# Nanobody substitutions at the interface with a Spo0A C-terminal domain protein

The target is the sporulation initiation factor Spo0A C-terminal domain-containing protein from Evtepia sp.

Target sequence, possibly a single domain: MGDRAEQMLRQWGVPPNYVGYAYLLDAADLFRQGVAPSPQLFETIAQRHGKRGFQVRKGMANVAKYLRTTAMGQAWRREQGRLLSHWDVIFLLWGAVGKGQP

Starting nanobody, numbered sequentially along the chain: QVQLVETGGGLVQAGGSLRLSCAASGNISSLYPMGWYRQAPGKQRELVAAINDTGVTIYADSVQGRFTISRDNAKNAVYLQMNSLTPEDTAVYFCNALEIPDLDSDDGYLYWGQGTQVTVSS

The two are predicted to dock like this:
């Protein structure tokens, strides 16, 4: 199972027990289908999990908050001049998998 | 409300270049990523390139090294420089932009332009 999204999350050091880990994998599936990042993303994923959109966003935001303490997040802060947000995580994931290939 | 207007499409011979422009108009606070998608007849719409507010870029593998995305945050504009064009680049190119109030928000809206035709003749 050569899932590029899961490989990327693991390389970043995202703990698999964060609920946001699963939400980000769901986001990656939507990106592969041609869906662009937007707030609708949270509601779409929420339906799959019996959650509400704000819970999905919060789960992803907690991943971003954790990543701020890692080498990846510190490099982001240094290079981009601001703290890593869940939108940045979404953007990077979208770039890795949103190329229209299975 | 935000409106995206694409310009710069047209007909070009293979090996040639085009520069696409996309400008956002209206009362705009913040656009996070701006990007370009393309869709050829009978094909799925695909990401071409995108750029976030700090200049981090992403590119589809098929255009890496040939296309360059850039943006002007003061004008809320994004540009796509397309070099070494081939007939496989023929498509309608759509600009998009995500408007969000701030980077911690789950509020916002994704805007799409009407598209501009790029035709690359052999």
């Amino acid at each position: 199972m050569g899932d590029r999204a899961e490989q990327m999350l693991r390389q970043w050091g995202v703990p698999p027990n964060y609920v946001g880990y699963a939400y980000l994998l769901d986001a990656a599936d939507l990106f592969r289908q041609g869906v662009a990042p937007s707030p609708q993303l949270f509601e779409t994923i929420a339906q799959r999990h019996g959650k509400r959109g704000f819970q999905v966003r919060k789960g992803m935001a907690n991943v971003a908050k954790y990543l701020r303490t890692t080498a990846m997040g510190q490099a982001w802060r240094r290079e981009q001049g601001r703290l890593l947000s869940h939108w940045d995580v979404i953007f990077l994931l979208w770039g890795a998998v949103g190329k229209g290939q299975p | 409300q935000v409106q995206l207007v694409e310009t710069g499409g047209g007909l070009v011979q293979a090996g040639g270049s085009l520069r696409l422009s996309c400008a956002a108009s209206g009362n705009i606070s913040s656009l996070y990523p701006m990007g370009w998608y393309r869709q050829a007849p009978g094909k799925q719409r695909e990401l071409v390139a995108a750029i976030n507010d700090t200049g981090v870029t992403i590119y589809a593998d098929s255009v890496q090294g040939r296309f360059t995305i850039s943006r002007d945050n003061a004008k809320n504009a994004v540009y796509l420089q397309m070099n070494s064009l081939t007939p496989e680049d023929t498509a309608v190119y759509f600009c998009n932009a995500l408007e969000i109030p701030d980077l911690d928000s789950d509020d916002g809206y994704l805007y799409w332009g009407q598209g501009t035709q790029v035709t690359v003749s052999s």

All structures and effects described here are computed, and none comes from a measurement.

## CDR3 and the surface around target W87

Mutant 1 carries binder substitutions I100L, S105N and L110V, and its modelled complex appears far less stable than that of the starting design, which remains the reference. Binder positions 100 and 105 keep their packing and backbone hydrogen bond, respectively, with target W87. The shorter V110 loses target S38, and binder Y37 loses its hydrogen bond to target W94, so the damage may extend beyond CDR3.

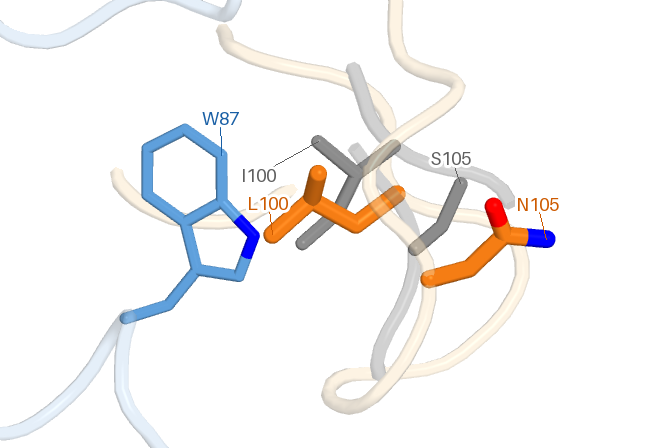
S105N and I100L beside target W87, with old side chains in gray, new ones in orange and target residues in blue. These views use one predicted model apiece and draw its polar contacts as dashes; the discussion ignores those that don't recur across predictions.

In mutant 2, N96G, L103F and D106S are predicted to make binding weaker, and are not kept. Binder F103 still meets target R82 and adds a backbone hydrogen bond to target S85. Serine at 106, however, gives up the aspartate's salt bridge to target R57 and its contact with target F42, a plausible source of the loss.

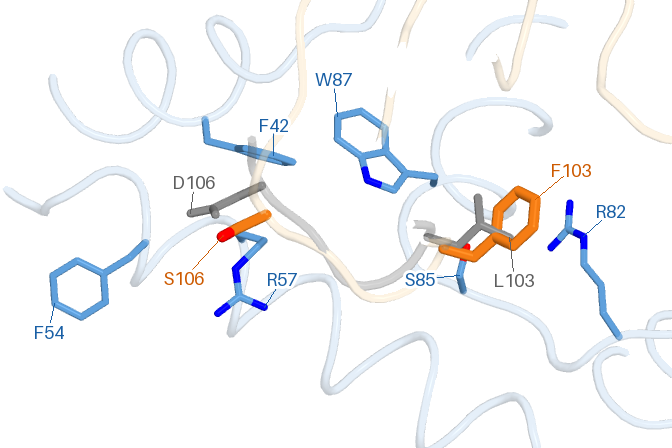
D106S and L103F with target F42, R57, R82 and S85.

L98F, S105L and D107Y in mutant 3 are expected to lower affinity sharply, leaving the reference unchanged. The binder's new F98 ring adds target P37 and P39 to the leucine's contacts, but L105 lacks the backbone hydrogen bond to target W87, and Y107 finds no lasting partner. Wider contact at one position need not improve the whole interface.

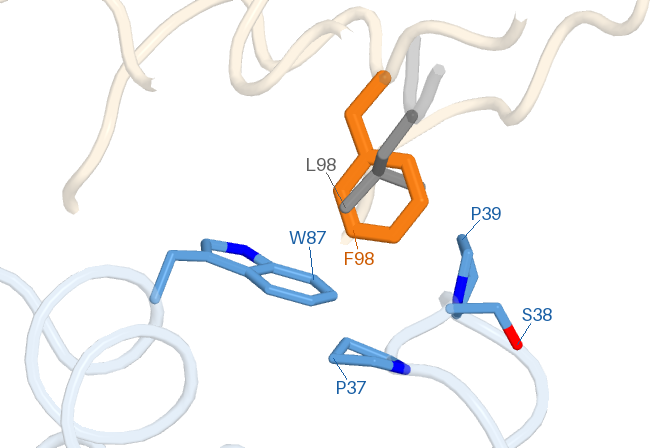
L98F with target P37, S38, P39 and W87.

## CDR1, CDR2 and CDR3 around target F91, R82 and R57

Predicted affinity after Y32I, A50I and T54R, in mutant 4, stands far below that of the reference. No reliable binding geometry emerges, so only the old contacts are informative. Isoleucine cannot reproduce the side-chain hydrogen bonding of binder Y32 near target W87 and D88, and at position 50 it may crowd target W94. The set is discarded.

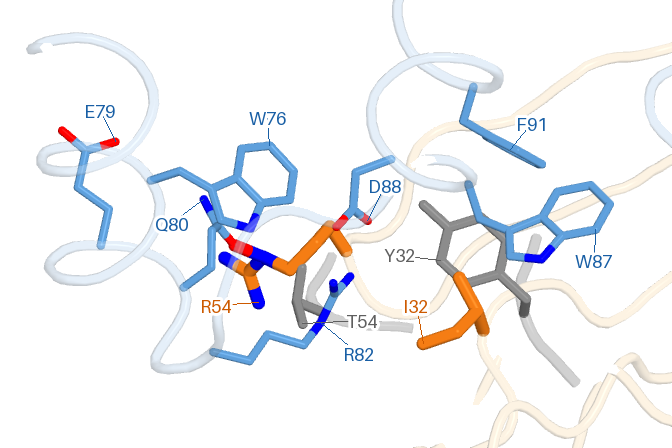
Y32I and T54R with target Q80, R82, W87, D88 and F91.

With D53S, D106N and G108S present, the modelled hold of mutant 5 loosens greatly, and the reference stands. The mutant's placement is uncertain. It removes the charges behind the salt bridges from binder D53 to target R82 and from binder D106 to target R57, which may leave these arginines poorly compensated.

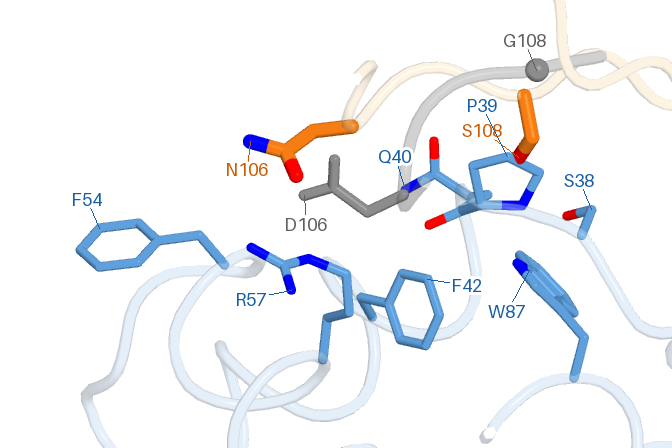
D106N and G108S, laid onto the reference pose, near target P39, F42 and R57.

Carrying A50R, G108I and L110N, mutant 6 appears far less stable in its computed complex and is dropped. Its new contacts cannot be assigned with confidence. In the reference, binder A50 lies against target W94, where a long, charged arginine may not fit, while binder L110 rests on target S38.

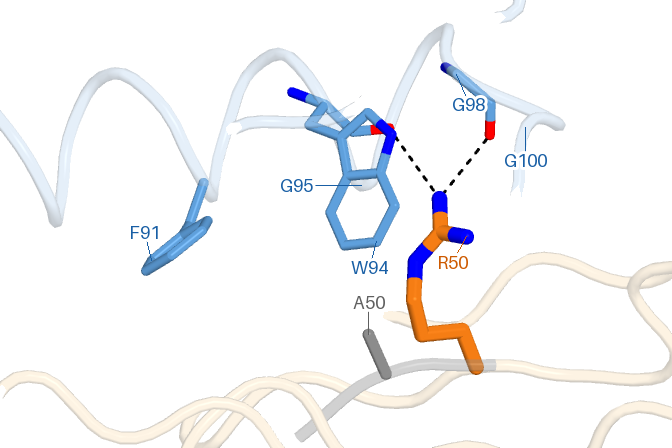
A50R with target F91, W94 and G95.

In mutant 7, T54V, P101K and L110D would, on this prediction, make binding much weaker, and none is retained. Binder V54 still touches target Q80 but has no hydroxyl to hydrogen bond with it. Binder D110 brings a charge against target S38 where leucine offers a nonpolar surface, and K101 makes no persistent contact. These modest contact changes do not fully explain so large a drop.

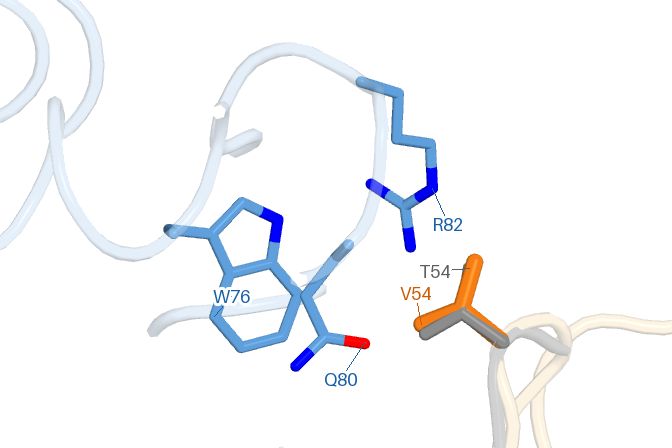
T54V with target W76, Q80 and R82.

I51D, I58W and L103N in mutant 8 are expected to reduce affinity severely and are set aside. The model gives no dependable arrangement of the two chains. Binder I58 normally fits against target F91, W94 and G95, where tryptophan may be too large. Binder I51 hardly reaches the target, so aspartate there might instead disturb the nanobody's own packing.

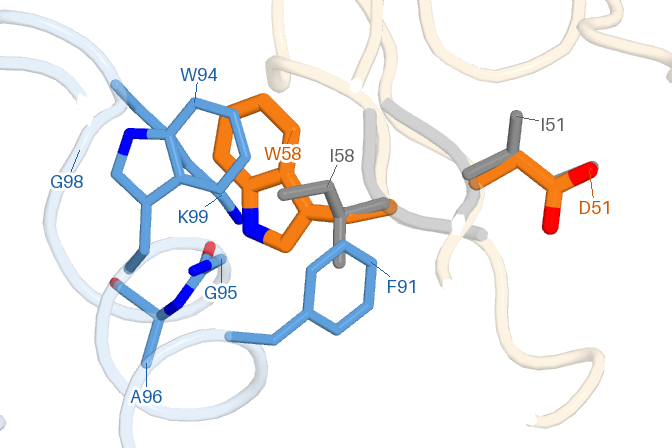
I58W and I51D, laid onto the reference pose, near target F91, W94 and G95.

After N52D, V56A and G108K, the computed affinity of mutant 9 falls far below that of the reference, which is kept. The binding mode is unresolved. Aspartate would put a charge where binder N52 meets target F91, and alanine would shrink the surface that binder V56 offers to target W76, Q80 and F91. Both seem poorly suited to this largely aromatic patch.

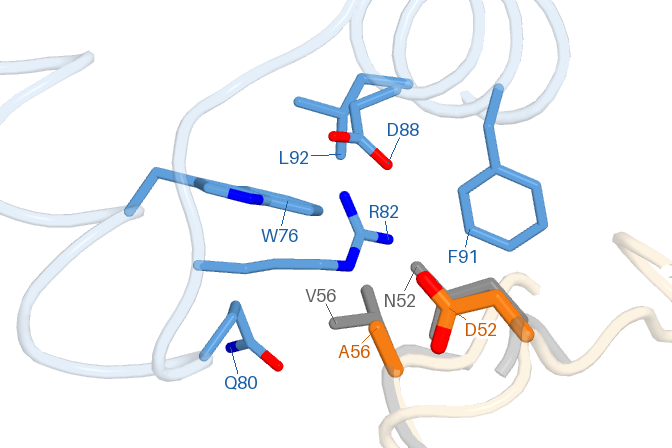
N52D and V56A, laid onto the reference pose, near target W76, Q80 and F91.

With A50V, L103I and L110H in mutant 10, the binder's grip is predicted to slacken greatly, and the reference is unchanged. No trustworthy complex is obtained. The original residues contact target W94, R82 and S38, respectively. Even valine may be too bulky at position 50, although the accompanying substitutions prevent a firm assignment.

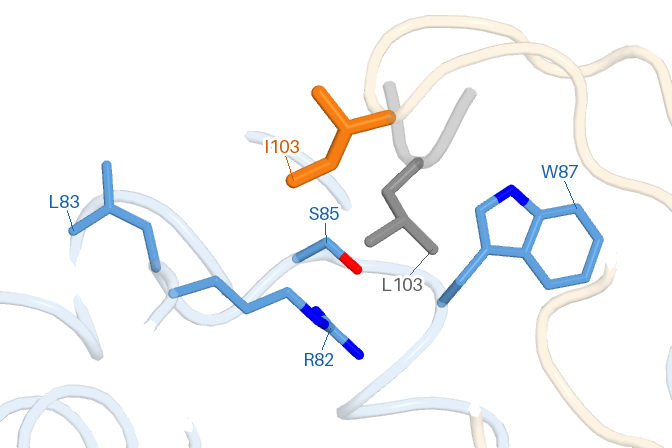
L103I with target R82, L83, S85 and W87.

Mutant 11, carrying N52F, D106E and Y109W, gives a modelled complex that appears much less stable, and it is not adopted. Locally the contacts look richer: binder F52 reaches target W76, D88 and F91, and E106 forms salt bridges with target R57 and K58. However, the nanobody shifts, separating its Y32 from target F91 and its Y37 from target W94. The larger side chains may gain their contacts at the expense of the overall fit.

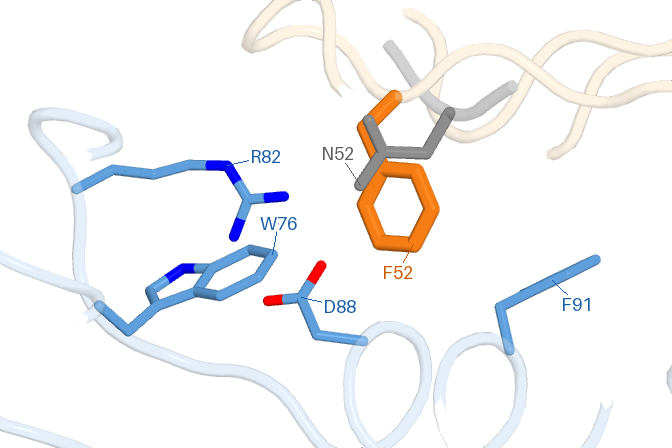
N52F with target W76, R82, D88 and F91.

In mutant 12, P33I, N52L and I58V are predicted to make binding stronger, and this design becomes the reference. Binder I33 extends the proline's contact with target F91 to target P37 and W94. Binder L52 replaces a polar amide with a nonpolar group spanning target W76 and F91, while V58 keeps target F91 and G95 but loses W94. Better aliphatic coverage of the aromatic patch probably outweighs the losses, which include the hydrogen bond from binder Y37 to target W94.

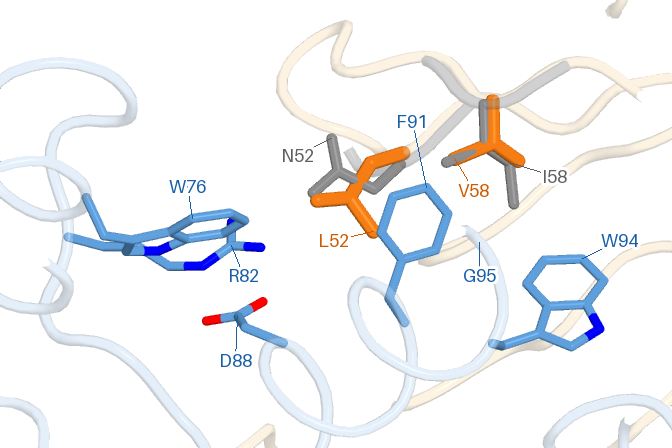
N52L and I58V with target W76, F91, W94 and G95.

## The surface from target P37 to W87 and D88

I33A, I100V and P101E in mutant 13 are expected to leave affinity about intact, and mutant 12 remains the reference. Binder A33 loses the isoleucine's contacts, V100 still meets target W87, and E101 has no stable partner. The hydrogen bond from binder Y37 to target W94 returns, while the salt bridge from binder D106 to target R57 disappears. Gains may offset losses, and neither I33 nor that bridge seems indispensable.

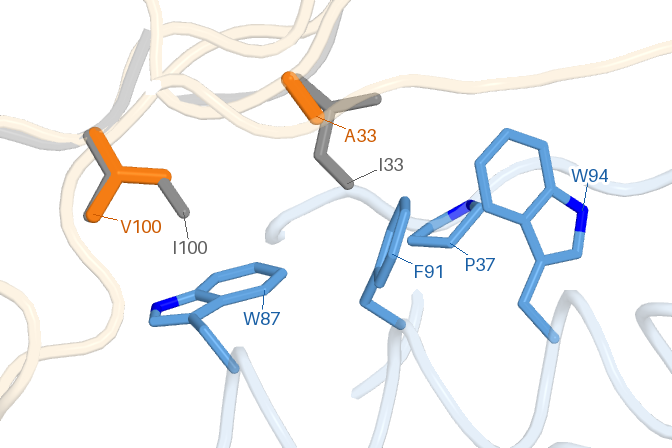
I33A and I100V with target P37, W87, F91 and W94.

Predicted affinity after L98Y, L103M and L110I, in mutant 14, stands below that of the reference, which is retained. Binder Y98 hydrogen bonds to the backbone of target P37 but leaves target W87. Binder M103 loses target R82, whereas I110 adds target P39. Binder S105 also loses its backbone hydrogen bonds to target H86 and W87, suggesting that CDR3 sits less well around the tryptophan.

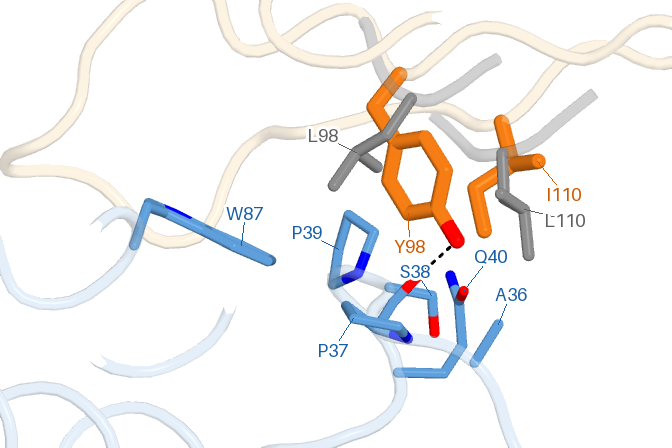
L98Y and L110I with target P37, S38, P39 and W87.

With Y32W, L98I and L103V in mutant 15, the modelled hold tightens greatly, and all three pass into the new reference. The larger ring of binder W32 lies against both target W87 and F91 while keeping a hydrogen bond to target D88. Binder I98 keeps target W87 and releases P37, and V103 only grazes the surface. Elsewhere, binder V58 gains target W94 and L47 gains target K99. The benefit may come from better seating of the whole interface.

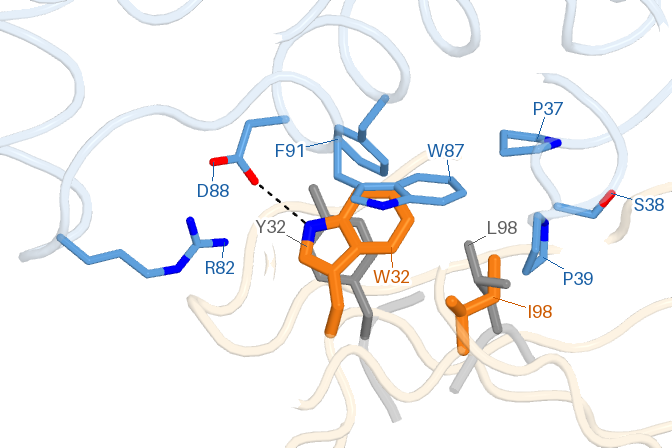
Y32W and L98I with target P37, W87, D88 and F91.

Carrying W32Y, T54V and V103L, the computed complex of mutant 16 appears about as stable as the reference, which stays mutant 15. Binder Y32 hydrogen bonds to target R82, S85 and D88, and V54 trades the hydrogen bond to target Q80 for contact with target W76. Restoring Y32 and L103 at little apparent cost points to I98 as a contributor to the preceding gain, though T54V could be compensating.

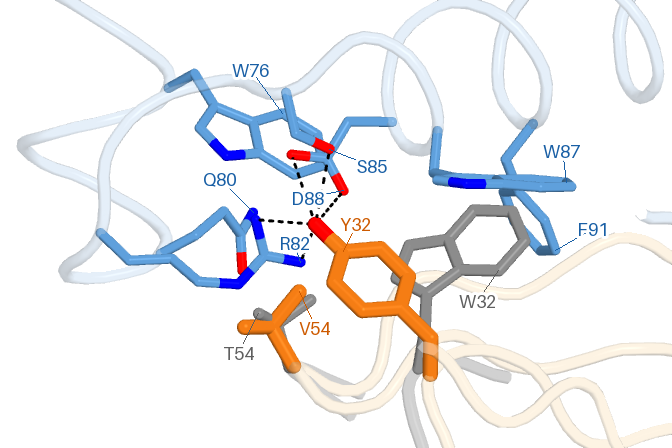
W32Y and T54V with target W76, Q80, R82, S85 and D88.

## CDR2 and the CDR3 tip

A50V, V103N and G108I in mutant 17 would, by prediction, make binding far weaker, and are rejected. The nanobody cannot be placed reliably. Binder V103 and G108 are marginal to the reference interface, whereas A50 sits directly against target W94. Crowding at 50 is again plausible, as is a loss of the loop flexibility that glycine provides at 108.

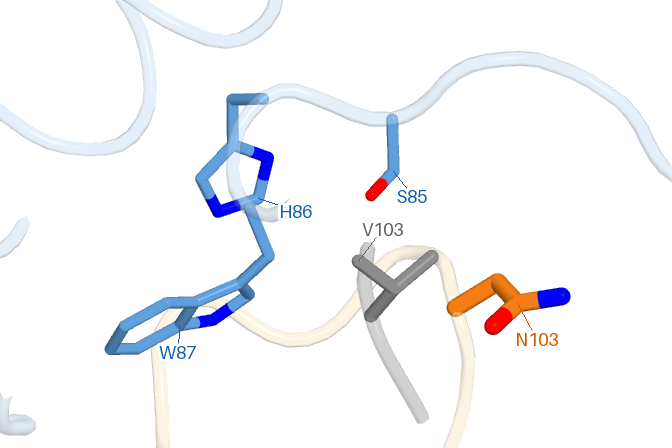
V103N, laid onto the reference pose, near target S85, H86 and W87.

A50G, T54R and V56A in mutant 18 are expected to lower affinity steeply, so the reference stays. Binder G50 and A56 now only brush target W94 and F91, probably leaving the aromatic patch underfilled. Binder R54 hydrogen bonds to the backbone of target Q80 and G81, but brings a positive charge close to target R82, which is likely to repel it.

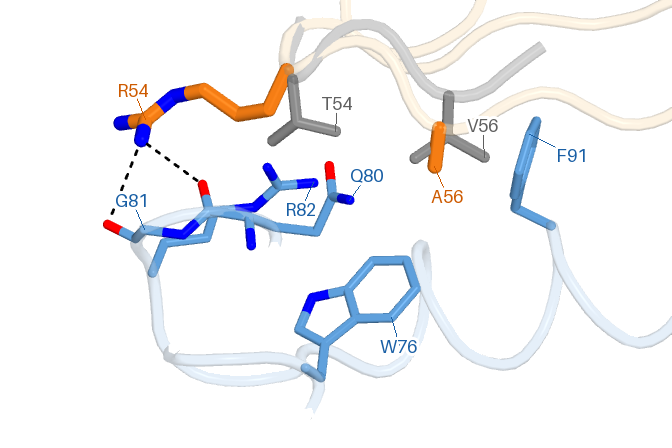
T54R and V56A with target Q80, G81, R82 and F91.

After L52W, V103F and S105G, the predicted affinity of mutant 19 stands far below that of the reference. Binder W52 keeps target W76 and F91, adds L92 and hydrogen bonds to target D88, while G105 gains a backbone hydrogen bond to target R57. Yet the nanobody moves, and its W32 leaves target W87 and F91. As in mutant 11, an aromatic residue at 52 may displace its neighbours.

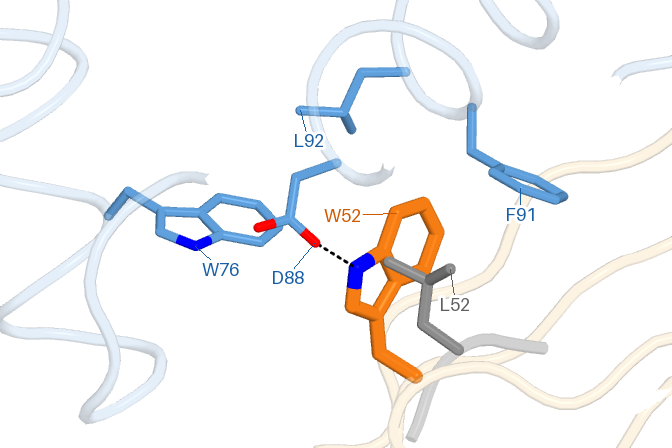
L52W with target W76, D88, F91 and L92.

## The whole interface

The best design is mutant 15, which carries Y32W, P33I, N52L, I58V, L98I and L103V. It is predicted to bind far better than the starting nanobody, and its interface is modelled with confidence.

Final sequence: QVQLVETGGGLVQAGGSLRLSCAASGNISSLWIMGWYRQAPGKQRELVAAILDTGVTVYADSVQGRFTISRDNAKNAVYLQMNSLTPEDTAVYFCNAIEIPDVDSDDGYLYWGQGTQVTVSS

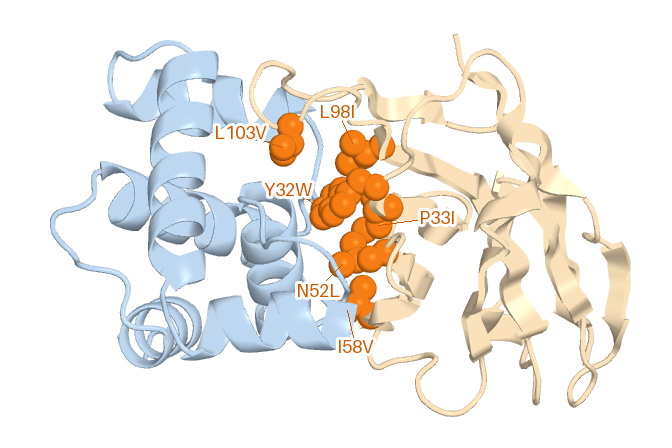
The final complex, with the target in pale blue, the binder in pale orange and side chains that differ from the start as orange spheres.

The predictions favor close nonpolar coverage of target W76, W87, F91 and W94, although preferences at single positions are inferred from grouped substitutions. On the binder, this means alanine at 50, leucine at 52, valine at 56, and medium aliphatic side chains at 58, 98 and 100. Position 32 suits an aromatic residue that can also hydrogen bond to target D88, either tryptophan or tyrosine. Positions 33 and 103 appear more tolerant.

Around this core, the predictions favor acidic binder residues facing the target's arginines: D53 opposite R82, and a CDR3 aspartate opposite R57, supplied by D106 at the start and D107 in the final design. Binder position 54 accepts threonine or valine, and G108 and L110 are best left alone, since every mutant altering either fares worse.

The models disfavor resizing binder A50, trimming V56, placing aromatic rings at 52, 58 or 98, and introducing a charge at 52 or an arginine at 54. Above all, they favor side chains that fill the available space without moving the rest of the binder off the target's aromatic residues.